# Designing a nanobody against a Streptomyces polyketide cyclase

The target is a polyketide cyclase from Streptomyces: MSGSIAQGTSQTHGNAHILHFLVRLPKRMEDVWPAVATPEGLSGWCTAVGFLQPRLDGAVSLPELGSGRVTAWDVDRVAEYTLEGGGRLRFHLERDGDTASVLRFTREFRGEGENEAVWRTRFERLIEYLGRG

The starting nanobody is: EVQLQESGGGLVQAGGSLRLSCAASGSILSKNENGWYRQAPGKQREVVAVILSDGETLYVDSVKGRFTISRDNAKNTVYLQMNSLKPEDTAVYYCNVRYVENSIRKEWGKGTLVTVSS

The two are predicted to dock like this:
Amino acid sequence: MSGSIAQGTSQTHGNAHILHFLVRLPKRMEDVWPAVATPEGLSGWCTAVGFLQPRLDGAVSLPELGSGRVTAWDVDRVAEYTLEGGGRLRFHLERDGDTASVLRFTREFRGEGENEAVWRTRFERLIEYLGRG
Amino acid sequence: EVQLQESGGGLVQAGGSLRLSCAASGSILSKNENGWYRQAPGKQREVVAVILSDGETLYVDSVKGRFTISRDNAKNTVYLQMNSLKPEDTAVYYCNVRYVENSIRKEWGKGTLVTVSS
Repeated sequence: MSGSIAQGTSQTHGNAHILHFLVRLPKRMEDVWPAVATPEGLSGWCTAVGFLQPRLDGAVSLPELGSGRVTAWDVDRVAEYTLEGGGRLRFHLERDGDTASVLRFTREFRGEGENEAVWRTRFERLIEYLGRG
Repeated sequence: EVQLQESGGGLVQAGGSLRLSCAASGSILSKNENGWYRQAPGKQREVVAVILSDGETLYVDSVKGRFTISRDNAKNTVYLQMNSLKPEDTAVYYCNVRYVENSIRKEWGKGTLVTVSS
């Protein structure tokens, strides 16, 4: 099974934006988890990572997006990073049978420069990253 | 337009201390994230410490307990107090500021060299 990317409803309220994606992945959620929950994983497909303390309320710095805290952490299922000035990134993995998973992704941010196309390209890289495995 | 200038680097023996300063050409530091980064020879630049707009401080594990980032808004300066220095702390240290106008912007200083001898 190859991966697929579906975009959910995006919302704009003033300068604030919310993007939603649903990404079907041909790997179990336990095998996807490192891609969204480790410096090596995130830097391989998503964005550079300065540091990440992998626990609730751990420190995180993403040089391209900002620094802040881990605001949700449920191993194999949820990683959420809330960044000053850089908004929020939420990765929520769900099991999809024995060999696959679904990633529910929410991006909240303010300002300009990010859009659906940027994140679709990143998720194409995620699918490729996991296939190299 | 923001300009940043680091100072305070130098040669120090292991176990010693240094205080780095980063002066800004405008009053941009007080409401924004500021950071200290370092780049050792042959390595990529890495974040060391961050101070957020509300004053909260964040550190990479390798310096936690030894380094302290602080900000003096009256002097428009951010500092890095480095204690218990080790040879592996040898690097060029850079400060930055991250701020939002129409988009996220980052401004960097030119760097100051810290050499820790064994």

All structures here are computed, and the effects on binding are predictions that no experiment has tested.

## CDR2 and the target surface from F51 to E84

What happens with L58Y, at a binder leucine that rests against target F51 and A59? Predicted affinity falls, so the starting design remains the parent. The tyrosine keeps both contacts and adds a hydrogen bond to target R69, so the contacts alone do not explain the loss.

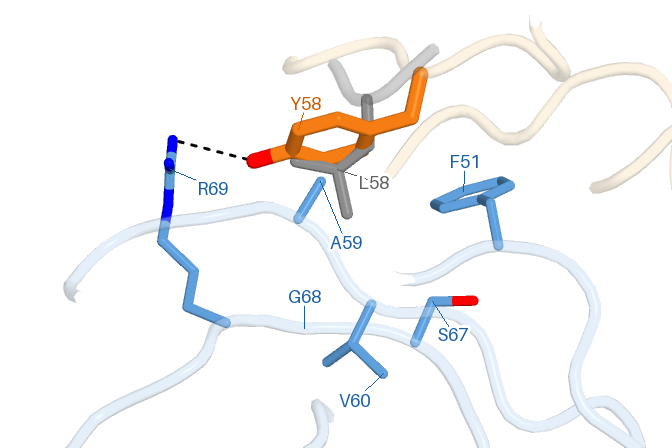
L58Y near target F51, A59 and R69, with the old side chain gray, the new one orange and target residues blue. These views use one predicted model apiece and draw its polar contacts as dashes; the description keeps to bonds found in a majority of the models.

Binder S53 hydrogen-bonds to target E84 through backbone and side chain, while K106 in CDR3 forms a salt bridge with target E64. How does S53F/K106N fare? It is predicted to destabilize the complex greatly, and no reliable binding geometry emerges. Losing either the hydroxyl or the positive charge could be responsible.

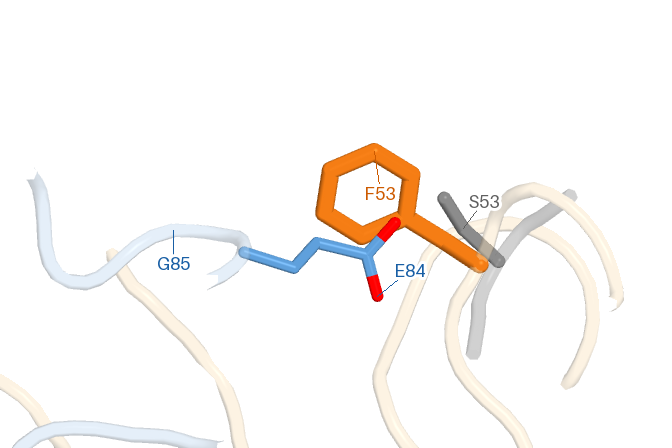
S53F, laid onto the parent's pose, beside target E84 and G85.

What about S53Y/K106I, at the same partners of target E84 and E64? This variant is strongly disfavored by the calculation and cannot be placed with confidence. Tyrosine's hydroxyl probably sits too far out to replace serine's, and isoleucine cannot form a salt bridge.

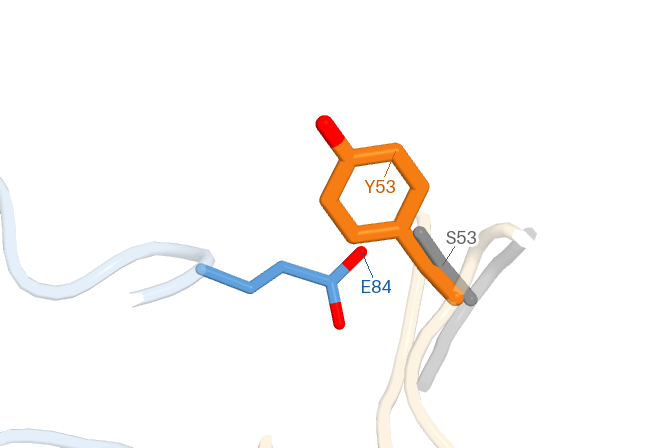
S53Y, laid onto the parent's pose, beside target E84.

How does S53H/N102R behave, changing that serine and a CDR3 asparagine that grazes target G111 and E112? Predicted affinity is much lower. Histidine keeps the hydrogen bonds and leans on target E84, while the arginine finds no stable partner. Binder D54 now lies near E84, so repulsion may contribute, though neither mutation can be blamed alone.

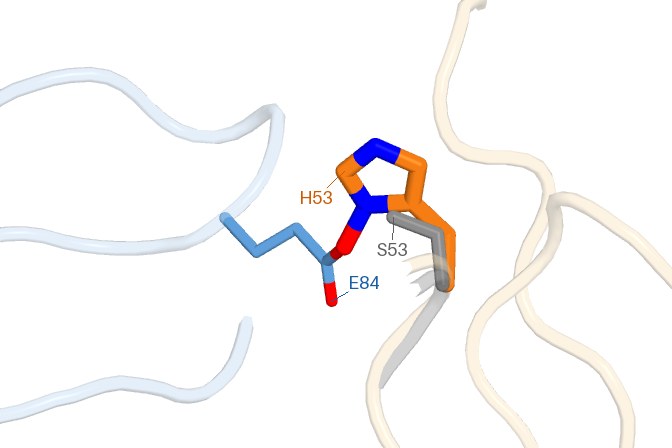
S53H beside target E84.

Binder L52 lies against target S67 and E84, and binder I104 brushes target L65 and G85. What does L52Y/I104T do? It is predicted to diminish binding sharply, leaving the interface uncertain. The ring may be too bulky for the leucine's space, although the threonine could also matter.

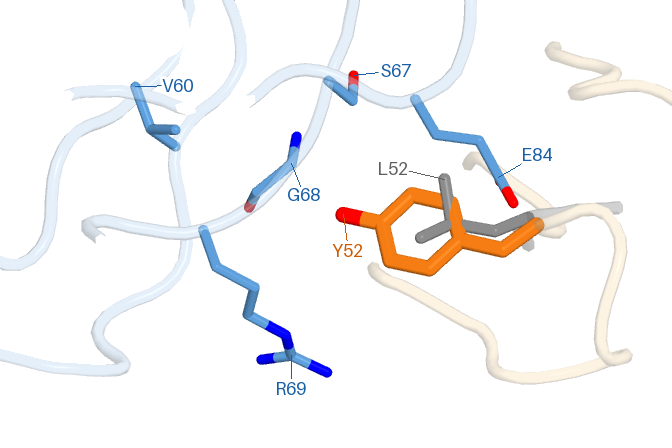
L52Y among target S67, G68, R69 and E84.

## The binder loops around target S67

In CDR1, binder E33 nestles against target S67 and hydrogen-bonds to its backbone and side chain, but lies near the like-charged target E84. What follows from E33L? Predicted affinity falls steeply, with no dependable pose. Leucine removes the charge but cannot make those hydrogen bonds, which probably outweigh any repulsion.

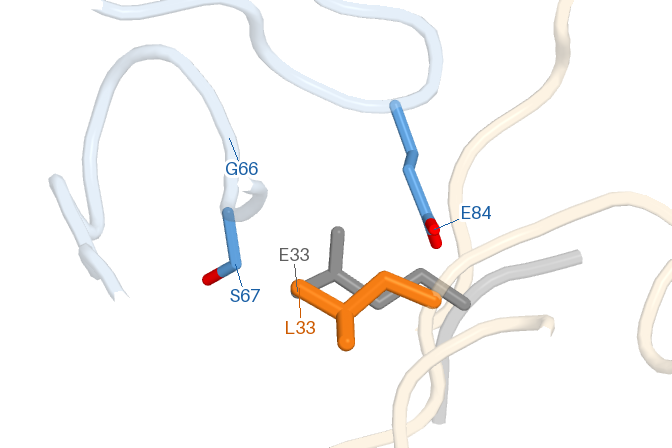
E33L beside target G66, S67 and E84.

Binder L58 covers target F51 and A59, while binder R98 hydrogen-bonds to the backbone of target P63 and rests on G66. What comes of L58G/R98F? The calculation strongly disfavors it. The nanobody shifts, with the phenylalanine meeting target R55 and G58 and the new glycine hardly reaching F51. Binder V50 gains contact with F51, but binder S53 loses its backbone hydrogen bond and E56 its salt bridge to target R69. One or both original side chains may hold the nanobody in register.

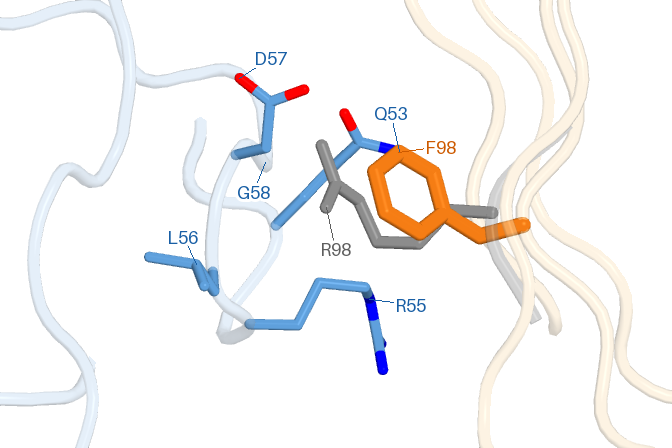
R98F near target R55 and G58, with the parent laid onto the new pose.

What is the effect of S53K/Y59E, replacing the serine bonded to target E84 and a tyrosine that skims target F51 and Q53? Predicted affinity is far lower, and the binding mode is unresolved. Lysine complements E84 in charge, but the site may need a small side chain. Each S53 variant so far carries a second mutation, so that reading is tentative.

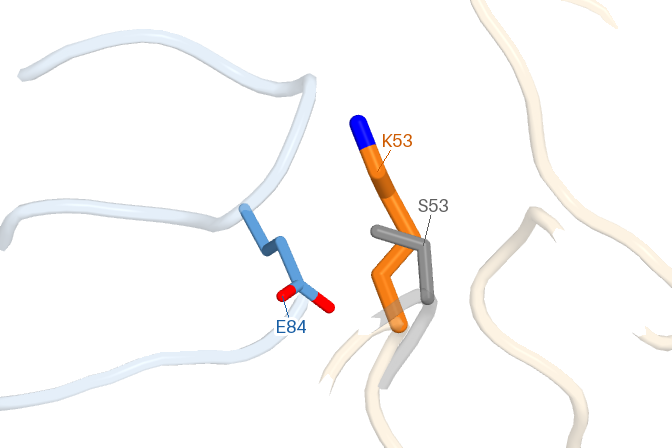
S53K beside target E84.

How does E33T fare, putting a short polar residue in place of the glutamate bonded to target S67? It is predicted to destabilize the complex severely, and no trustworthy pose results. Threonine can form hydrogen bonds but probably lacks the reach.

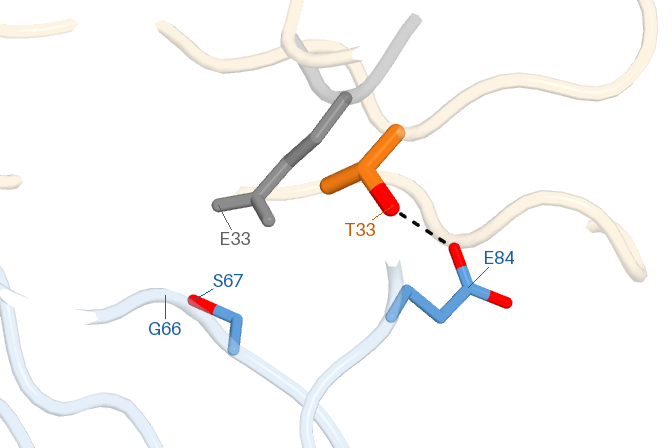
E33T beside target G66, S67 and E84.

And E33H/T57E, which changes the same glutamate and a CDR2 threonine with no lasting target contact? Predicted affinity falls a long way, and the nanobody's placement is uncertain. Given the single mutations at binder position 33, losing glutamate's hold on target S67 could be explanation enough.

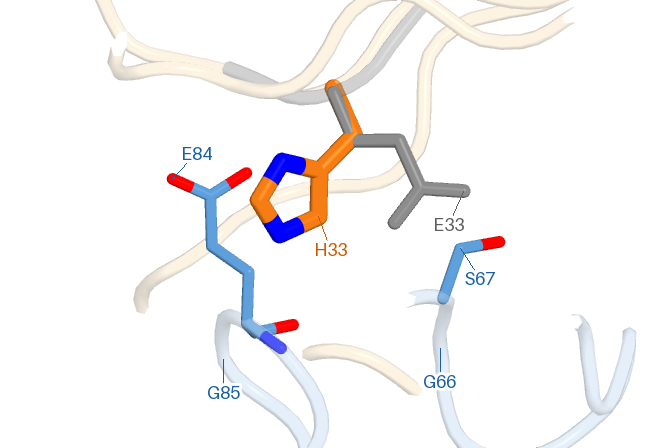
E33H, laid onto the parent's pose, near target S67 and E84.

## CDR2 and target R69

Binder E56 forms a salt bridge with target R69. What does shortening it with E56D do? Predicted affinity rises, and this variant becomes the parent. Aspartate keeps the bridge, and with one fewer rotatable bond it may lose less freedom on binding.

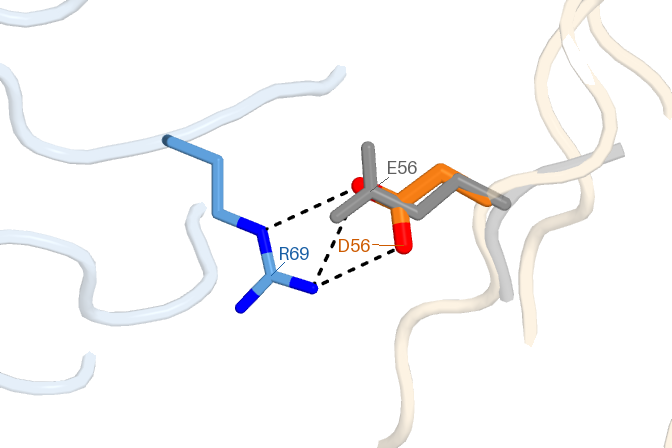
E56D beside target R69.

In this parent, binder L58 touches target S67, G68 and R69 as well as F51 and A59. How does L58F compare? It is predicted to diminish binding. The ring retains F51, A59 and R69 but loses S67 and G68, and binder V60 loses its contact with F51. Together with L58Y, this suggests that a branched side chain fits here better than a flat ring.

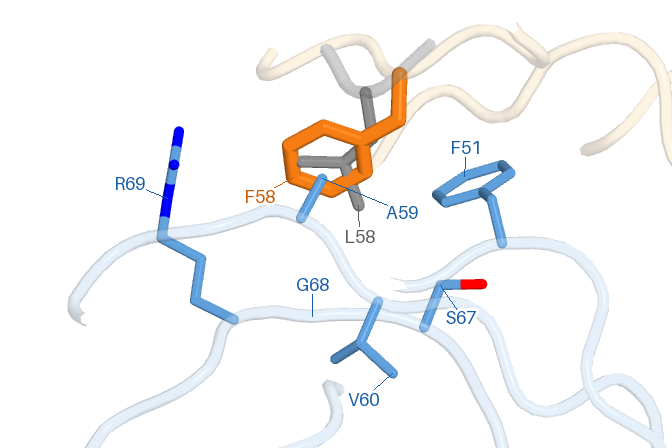
L58F among target F51, A59, S67, G68 and R69.

## CDR3 and the neighboring loops

Binder V100 sits against target G85, and binder K106 now only grazes target P63 and E64. What happens with V100A/K106R? The pair is predicted to boost binding and joins E56D in the parent. Arginine hydrogen-bonds to the backbone of P63, while alanine lightly touches target G85 and R110. Binder N102 trades a backbone hydrogen bond with target E112 for packing against G111. Arginine's longer reach is a plausible cause, but the two mutations' contributions cannot be separated.

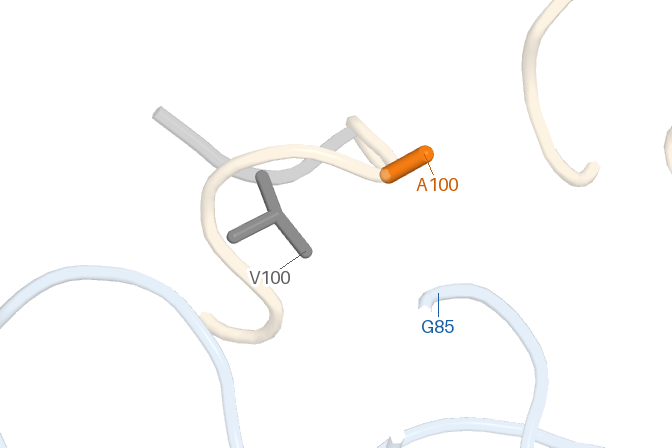
V100A beside target G85, with the previous parent laid onto the new pose.

What does L52W/Y59V do to the binder, whose leucine meets target S67 and E84 and whose tyrosine brushes target F51 and Q53? It is heavily disfavored by the calculation, which settles on no convincing arrangement. As with L52Y, crowding by a ring is plausible, but the second mutation clouds the comparison.

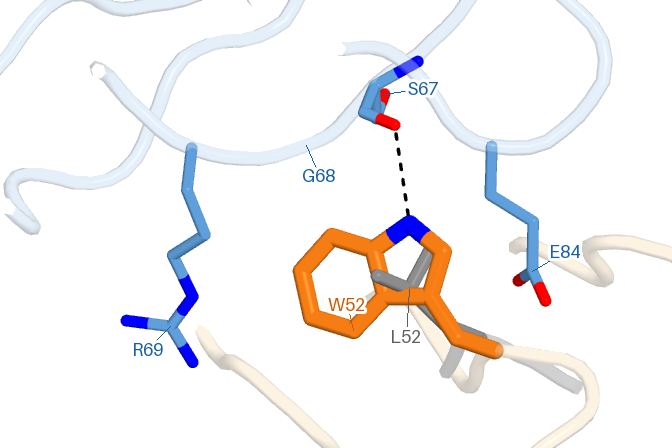
L52W among target S67, G68, R69 and E84.

Binder N102 rests on target G111. How does N102E turn out? Predicted affinity is lower. Glutamate only skims target R110 and G111, although binder E101 gains a salt bridge with R110 and binder R98 gains contact with target L65. The weaker packing may outweigh these gains, but the contacts give no clear answer.

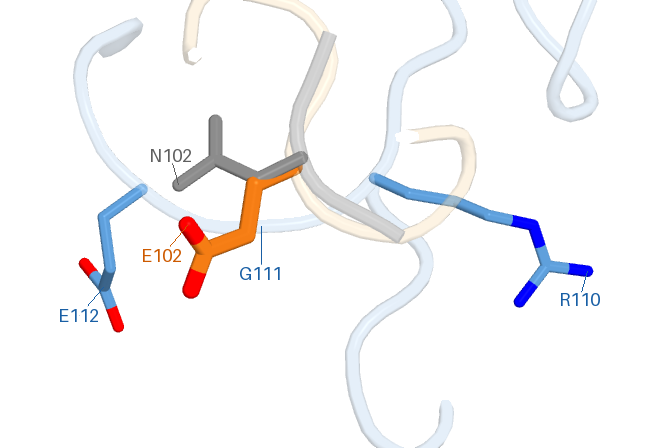
N102E beside target R110, G111 and E112.

What about E33K/N102V, reversing the binder's charge against target S67 and E84 and replacing the asparagine on target G111? Predicted affinity falls sharply, and no credible pose is found. Lysine might attract E84, but its side chain cannot accept hydrogen bonds as glutamate's does. The valine may also contribute.

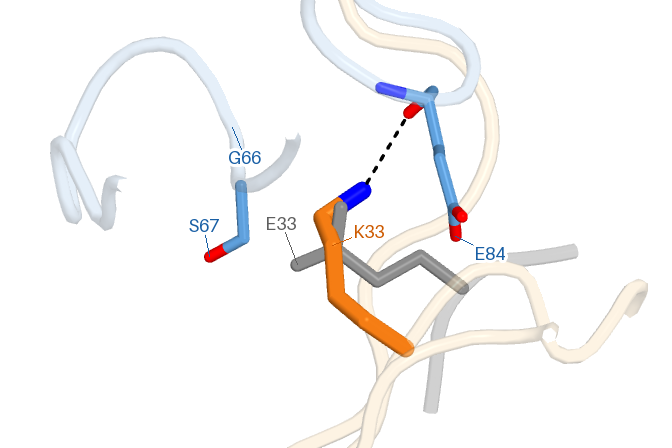
E33K beside target G66, S67 and E84.

## The interface as a whole

The best design carries E56D/V100A/K106R, with a confidently modeled interface and much higher predicted affinity than the start: EVQLQESGGGLVQAGGSLRLSCAASGSILSKNENGWYRQAPGKQREVVAVILSDGDTLYVDSVKGRFTISRDNAKNTVYLQMNSLKPEDTAVYYCNVRYAENSIRREWGKGTLVTVSS

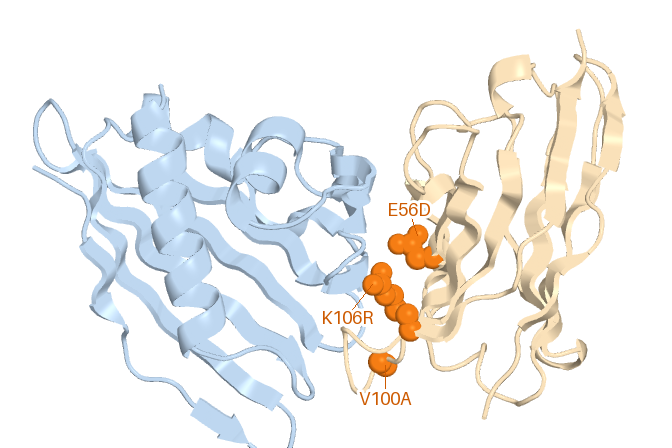
The final complex, with the target pale blue, the binder pale orange and side chains that differ from the start as orange spheres.

The predictions favor a binder that meets this target with well-placed polar groups: glutamate at position 33 for target S67, a small serine at 53 for target E84, and aspartate over glutamate at 56 for target R69. They also favor aliphatic packing, with binder V47, L58 and V60 on target F51, and binder V50 and L52 on target S67. In CDR3, the preferred combination has arginines at 98 and 106 bonding to the backbone of target P63, alanine at 100, and asparagine at 102 against target G111.

The calculations argue against replacing binder E33, putting an aromatic ring at 58 or placing glutamate at 102. Larger residues at 52 and 53 and the loss of R98 also look unfavorable, though that evidence comes only from paired mutations.